Engineer: One phenylalanine on this bacterial nucleotidyltransferase lies ringed by side chains from our 84-residue minibinder.

The target sequence is: MTLLAAHLPISEQTLAQLCRRYPVRKLASFGSVLRQDFRPDSDVDVLVEFEPGHVPGLAFFAIQEELARLLGREVELHTPKFLSSYFRDQVLAEAAVQYEQG

The starting binder is: PPHDPEYSPRVQKRRARDMVRELLRERGLGGLSDRAIDLLAAEVVVLLLNVYEEEDGDIALEEGWRIAKARFERELDAAIRAAQ

Modelled complex:
Amino acid sequence: MTLLAAHLPISEQTLAQLCRRYPVRKLASFGSVLRQDFRPDSDVDVLVEFEPGHVPGLAFFAIQEELARLLGREVELHTPKFLSSYFRDQVLAEAAVQYEQG
Amino acid sequence: PPHDPEYSPRVQKRRARDMVRELLRERGLGGLSDRAIDLLAAEVVVLLLNVYEEEDGDIALEEGWRIAKARFERELDAAIRAAQ
Repeated sequence: MTLLAAHLPISEQTLAQLCRRYPVRKLASFGSVLRQDFRPDSDVDVLVEFEPGHVPGLAFFAIQEELARLLGREVELHTPKFLSSYFRDQVLAEAAVQYEQG
Repeated sequence: PPHDPEYSPRVQKRRARDMVRELLRERGLGGLSDRAIDLLAAEVVVLLLNVYEEEDGDIALEEGWRIAKARFERELDAAIRAAQ
């Protein structure tokens, strides 16, 4: 099953295994990966949510690297609170949830 | 949708690496490997992200950096003291 729209196939099970290991509470994609203008050399923008008020130490960049390996693309990991205040609401509204801890 | 390049954690990690090198040099620790610098820079970026969590995203980038740098300096100095 393809989780990052039709552009970047990754199984739901593979993504869930990654998210549970760190752990990640919620993971979503946004930006060009959701659009028809996504290119083979485009970066993939990913939002992650951890426990409220806590971004884990080195795990943040380890998740970014592991996703990049699995997707075959450069990945930029973001947290909702670090998004620019000018674009935060728009990004959160457009984001496509790919994993959420039940 | 557009996003502000200054709010890229990748961009901030580059800034963090420069900061870490400077802080280590000031403390006589300028000989650490590029890998050690990279790990410390990742830590600084995570401190910055956690400042943003605490402030609920309501903080200017330069103020977030001031706080994150101060926290890193305290941790660094504590680690140096513990090693003595």

Analyst: That is target F82, and binder helices 1, 2 and 3 all reach it. Every structure and outcome here is computed by a model, with no binding measured. Each round is compared with the parent sequence, the best design up to that point.

Engineer: Start in binder helix 2, with V to L at position 45 and N to F at position 50. V45 rests on target F61, and N50 hydrogen-bonds to the backbone of target V55. What happens?

Analyst: Computed binding goes down sharply, and the binder cannot be placed reliably. Phenylalanine cannot make that side-chain hydrogen bond, and leucine may crowd F61, but either could be responsible. The parent sequence stays.

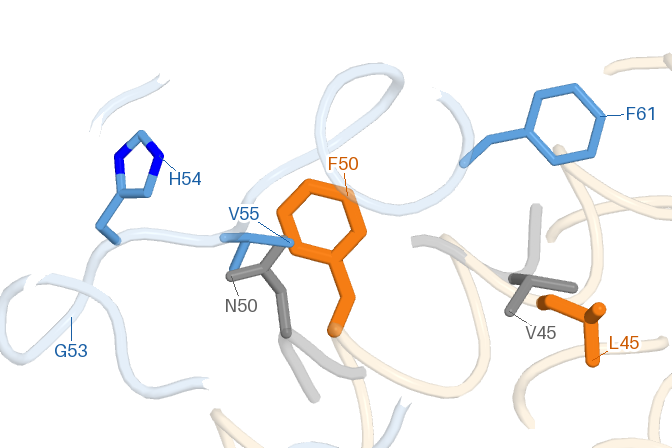
V to L at position 45 and N to F at position 50, with old side chains gray, new ones orange, and target residues, including V55 and F61, blue. Here and below, any dashes link polar atoms that lie close in one sampled model; the text counts only contacts that most of the models share.

Engineer: In the same helix, what about L to E at position 39 with V to A at position 44? L39 grazes target L58, and V44 has no consistent partner on the target.

Analyst: Computed binding goes up, and both replacements are carried forward. Neither new residue holds a steady target contact. Elsewhere, binder P1 gains target G31 and binder P9 gains target F61, while binder R10 loses a backbone hydrogen bond to target E76. These shifts don't clearly explain the gain.

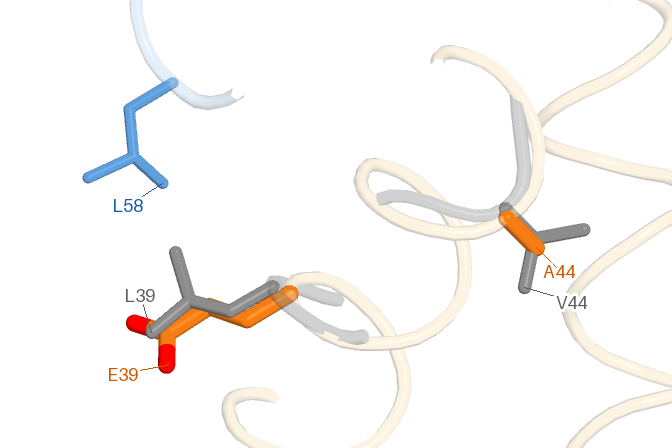
L to E at position 39 and V to A at position 44, with target L58.

Engineer: Next is N to D at position 50 with E to S at position 53. N50 has its bond to target V55, and E53 lies against target G53, V55 and K81.

Analyst: Computed binding goes down a long way, leaving no trustworthy model of the complex, so neither is kept. Aspartate lacks asparagine's hydrogen-bond donor, and serine has less reach than glutamate. Either might matter.

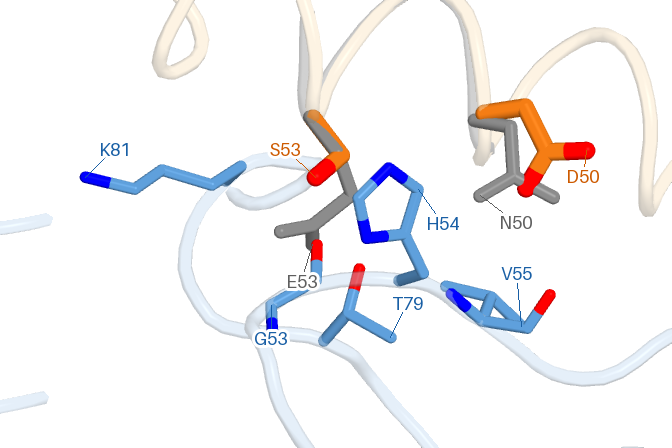
N to D at position 50 and E to S at position 53, overlaid on the parent's pose beside target G53, V55 and K81.

Engineer: And Y to L at position 7? That tyrosine, in the binder's opening loop, covers target F82, L83 and S84.

Analyst: Computed binding goes down, so tyrosine stays. Leucine still meets F82 and S84 but misses L83, suggesting that a broad ring covers this patch better.

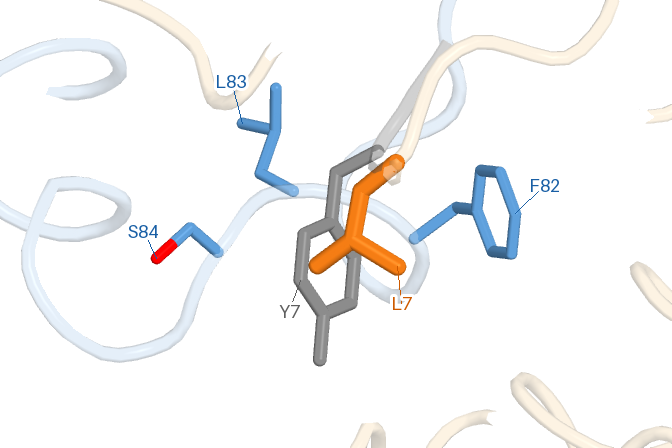
Y to L at position 7, with target F82, L83 and S84.

Engineer: Take R to L at position 10 with N to Y at position 50. R10, in helix 1, forms salt bridges with target E74 and E76 and bonds to the target's V75 backbone. N50 holds target V55.

Analyst: Computed binding is about level, and the parent sequence stands. L10 only brushes target F61 and Q64, while Y50 lies against target H54 and V55 and hydrogen-bonds to the V55 backbone. So a ring can fit at position 50. The salt bridges may be dispensable, or tyrosine may offset their loss.

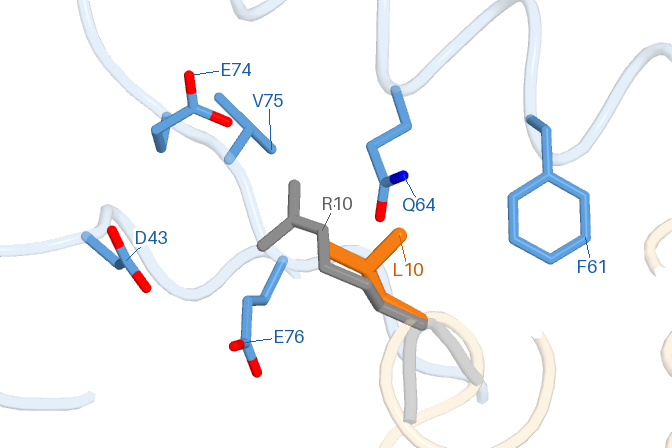
R to L at position 10, with target F61, Q64, E74, V75 and E76.

Engineer: What does E to Y at position 53 do? The glutamate touches target G53, V55 and K81.

Analyst: It leaves computed binding much the same, and isn't adopted. Tyrosine keeps target G53 and trades the other partners for H54, plausibly an even exchange.

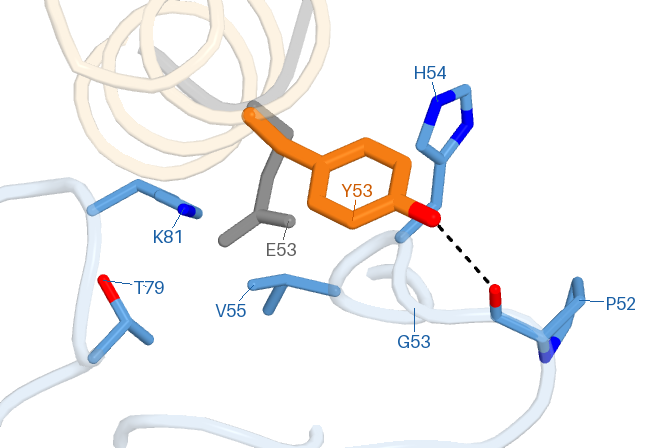
E to Y at position 53, with target G53, H54, V55 and K81.

Engineer: How about P to Y at position 9, where helix 1 sits among target F60, F61 and F82?

Analyst: Computed binding goes down steeply, and proline remains. Tyrosine keeps F60 and F61 and makes hydrogen bonds to target Q64 and E76, but it leaves F82. Binder K13 also loses target F61, and binder P1 loses target G31. Compact proline probably nests among the rings in a way that added polar bonds can't make up for.

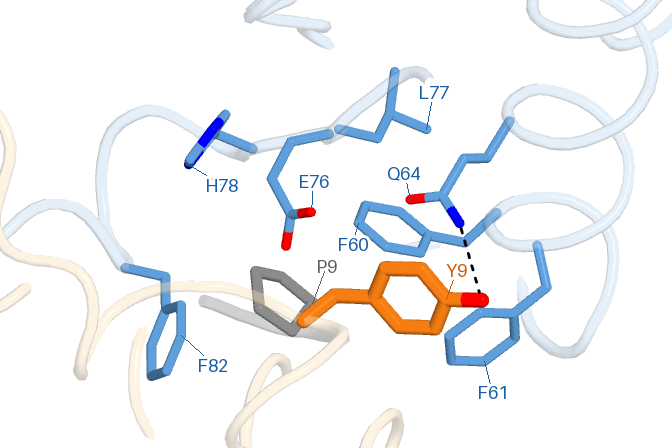
P to Y at position 9, with target F60, F61, Q64, E76 and F82.

Engineer: Now H to I at position 3, a loop residue that only skims target F87.

Analyst: Computed binding hardly moves, so histidine stays. Isoleucine reaches target F30 and D45, and binder P1 shifts from target G31 to Q90. Perhaps this end of the chain is too mobile for those contacts to count.

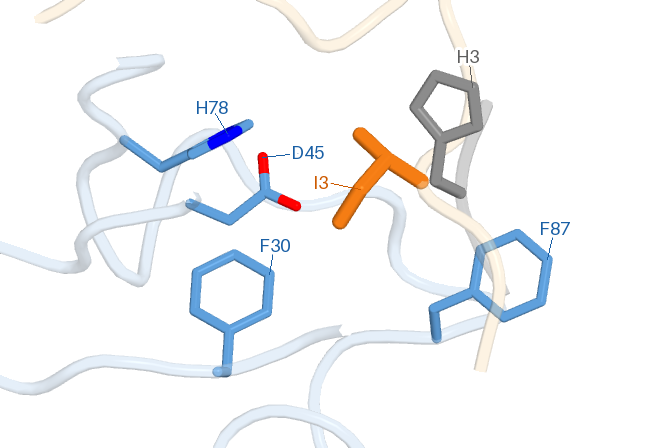
H to I at position 3, with target F30, D45 and F87.

Engineer: What follows from V to S at position 46? This helix 2 valine rests against target G57.

Analyst: Computed binding goes up, and serine joins the parent sequence. It hydrogen-bonds to the backbone of target V55. Among other shifts, binder E39 gains target L58 and binder H3 gains target H78, while binder P2 leaves target F87. A smaller, polar side chain seems to suit this stretch of exposed backbone.

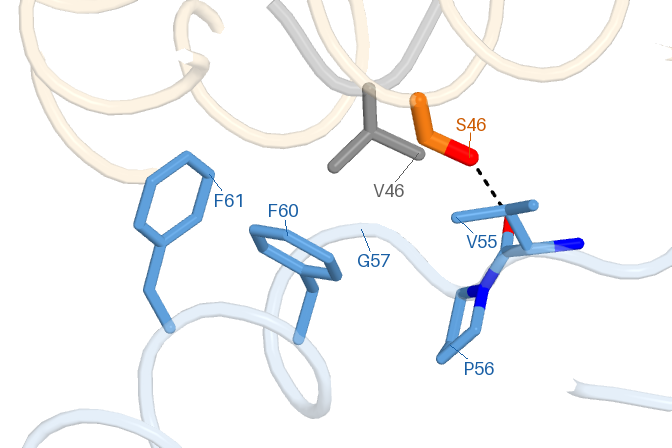
V to S at position 46, with target V55, P56 and G57.

Engineer: Then S to G at position 46 with N to S at position 50. Both old residues bond to the target's V55 backbone, and N50 now also bonds to target H54 and touches target G53.

Analyst: With this pair computed binding goes up, and both are kept. G46 makes only glancing contact with target V55 and G57, S50 preserves the V55 bond, and binder E43 gains target L58. Smaller residues may let helix 2 settle closer, though neither replacement can take the credit alone.

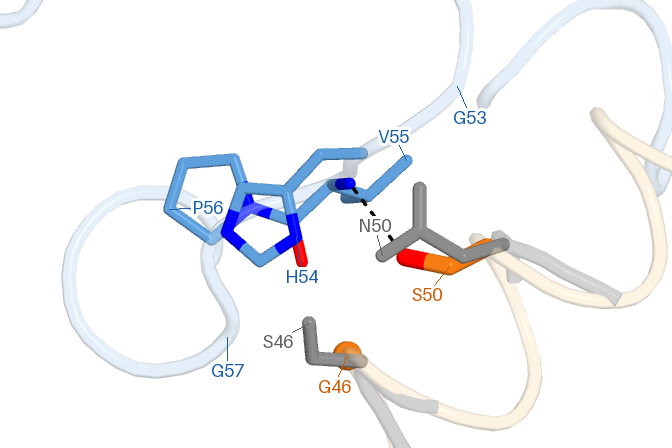
S to G at position 46 and N to S at position 50, along target G53 through G57.

Engineer: Consider A to W at position 42. That alanine in helix 2 touches target L58 and F61.

Analyst: Computed binding goes down, so alanine is retained. Tryptophan contacts target F60 and F61, but binder P9, K13 and V45 all lose F61. The large ring appears to displace its neighbours from their shared partner.

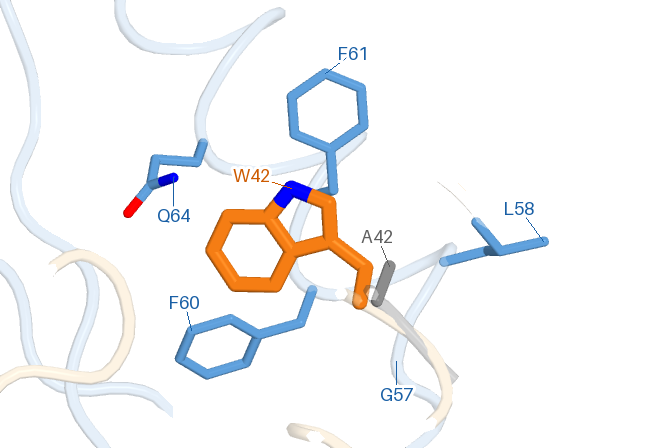
A to W at position 42, with target L58, F60 and F61.

Engineer: What of K to R at position 13 with G to V at position 46? K13 leans on target F61 from helix 1, and G46 grazes target V55 and G57.

Analyst: Here computed binding goes down, and the parent sequence is unchanged. R13 keeps F61, and V46 meets target G57 and L58. However, binder L49 and S50 lose target V55, and binder E39 loses L58. Valine may prop the helix away, although arginine's share isn't separated out.

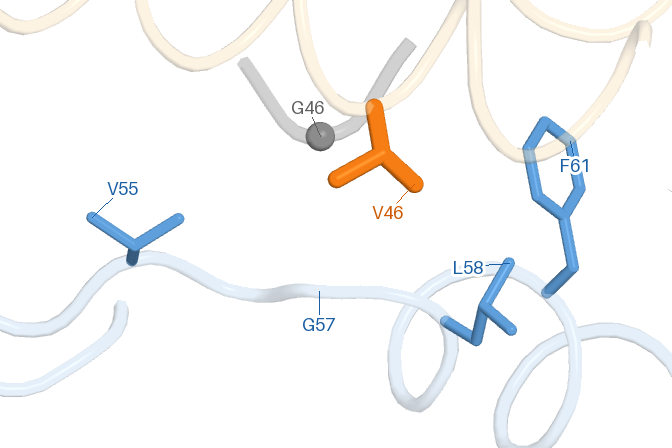
G to V at position 46, with target V55, G57 and L58.

Engineer: And G to F at position 46 alone, starting from the same light contacts?

Analyst: Computed binding goes down by a wide margin, so glycine stays. The ring lies on target V55, P56 and G57, yet binder L49 again loses its V55 contact and S50 its hydrogen bond. That supports the inference that bulk here holds helix 2 off the target loop.

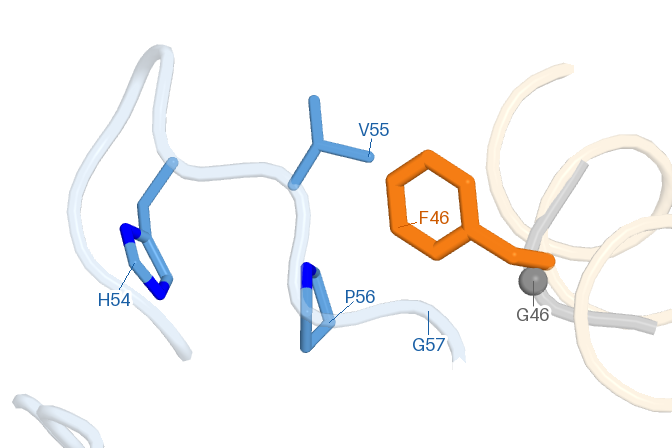
G to F at position 46, with target V55, P56 and G57.

Engineer: How does L to G at position 48 fare with E to R at position 53? L48 sits on target F82, and E53 against target K81.

Analyst: Computed binding goes down heavily, with no dependable placement of the binder, and both are dropped. Glycine removes a hydrophobic partner for F82 and may loosen helix 2, while arginine could repel K81. The pair doesn't tell us which matters more.

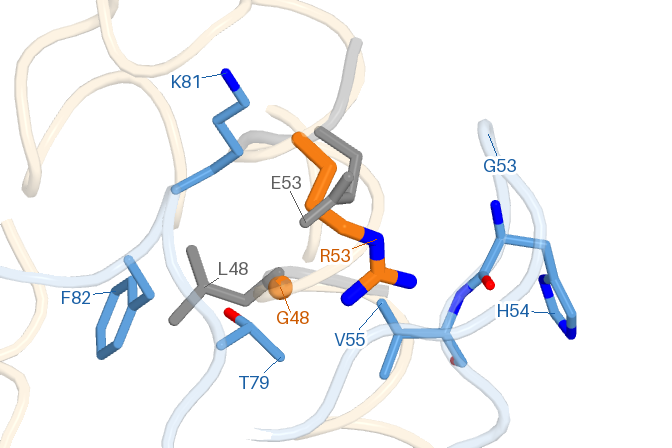
L to G at position 48 and E to R at position 53, overlaid on the parent's pose beside target K81 and F82.

Engineer: Take H to Y at position 3 with K to L at position 13. H3 now brushes target D45 and F87, and K13 touches target F61.

Analyst: Computed binding holds roughly steady, and neither is taken up. Y3 meets target H78, and L13 keeps F61. Lysine may contribute mainly its hydrocarbon stem, which leucine can imitate.

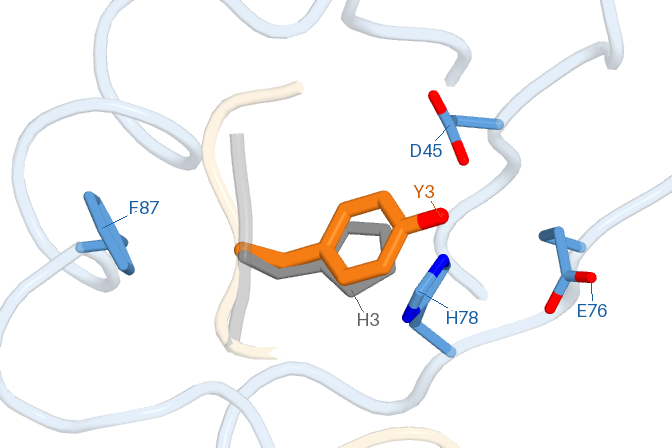
H to Y at position 3, with target D45, H78 and F87.

Engineer: What about H to W at position 3, from those same faint contacts with target D45 and F87?

Analyst: This round leaves computed binding essentially unchanged, so histidine remains. Tryptophan lies against target F30, E76 and H78 and hydrogen-bonds to D45, while binder D4 gains F87. The contacts don't explain why that brings no benefit.

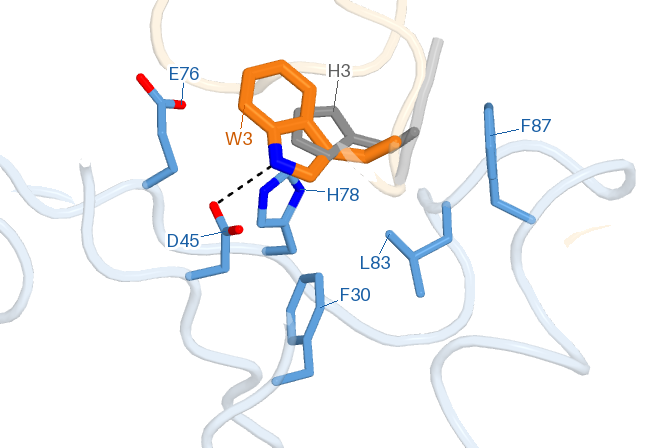
H to W at position 3, with target F30, D45, E76 and H78.

Engineer: Which design ranks highest overall?

Analyst: It is this one: PPHDPEYSPRVQKRRARDMVRELLRERGLGGLSDRAIDELAAEAVGLLLSVYEEEDGDIALEEGWRIAKARFERELDAAIRAAQ

It carries L to E at position 39, V to A at position 44, V to G at position 46 and N to S at position 50. Relative to the start, computed binding goes up greatly, and the interface is predicted with confidence.

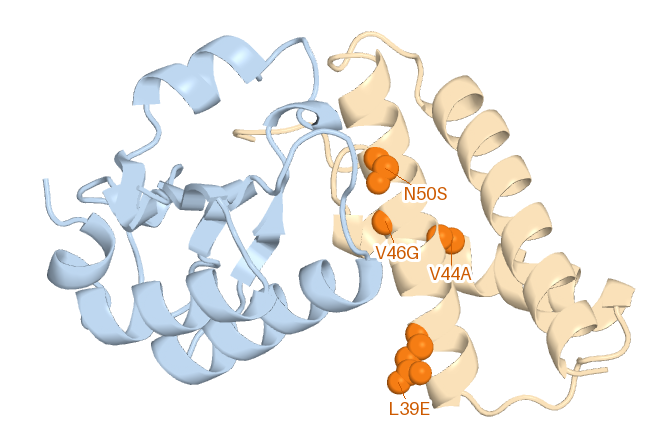
The whole final complex, with the target pale blue, the binder pale orange and side chains that differ from the start as orange spheres.

Engineer: So what does this target want from a binder?

Analyst: The predictions favor close hydrophobic cover for target F60, F61 and F82. Binder Y7, P9, Q12, L48, L49, Y52 and L61 surround F82, with a ring preferred at position 7 and compact proline at 9. Binder P9, K13, A42 and V45 share F61, with position 42 best kept small.

Along target V55 to G57, they favor glycine or serine at binder position 46 and a residue at 50 that can hydrogen-bond to the backbone. Binder R10 and D56 supply salt bridges to target E74, E76 and K81, though these aren't shown to be essential, and extra contacts from position 3 bring no clear gain.

The predictions argue against bulk at binder positions 9, 42 and 46. They also suggest caution, from paired replacements only, over enlarging V45, stripping L48, giving up the donor at 50 or placing a positive charge at 53.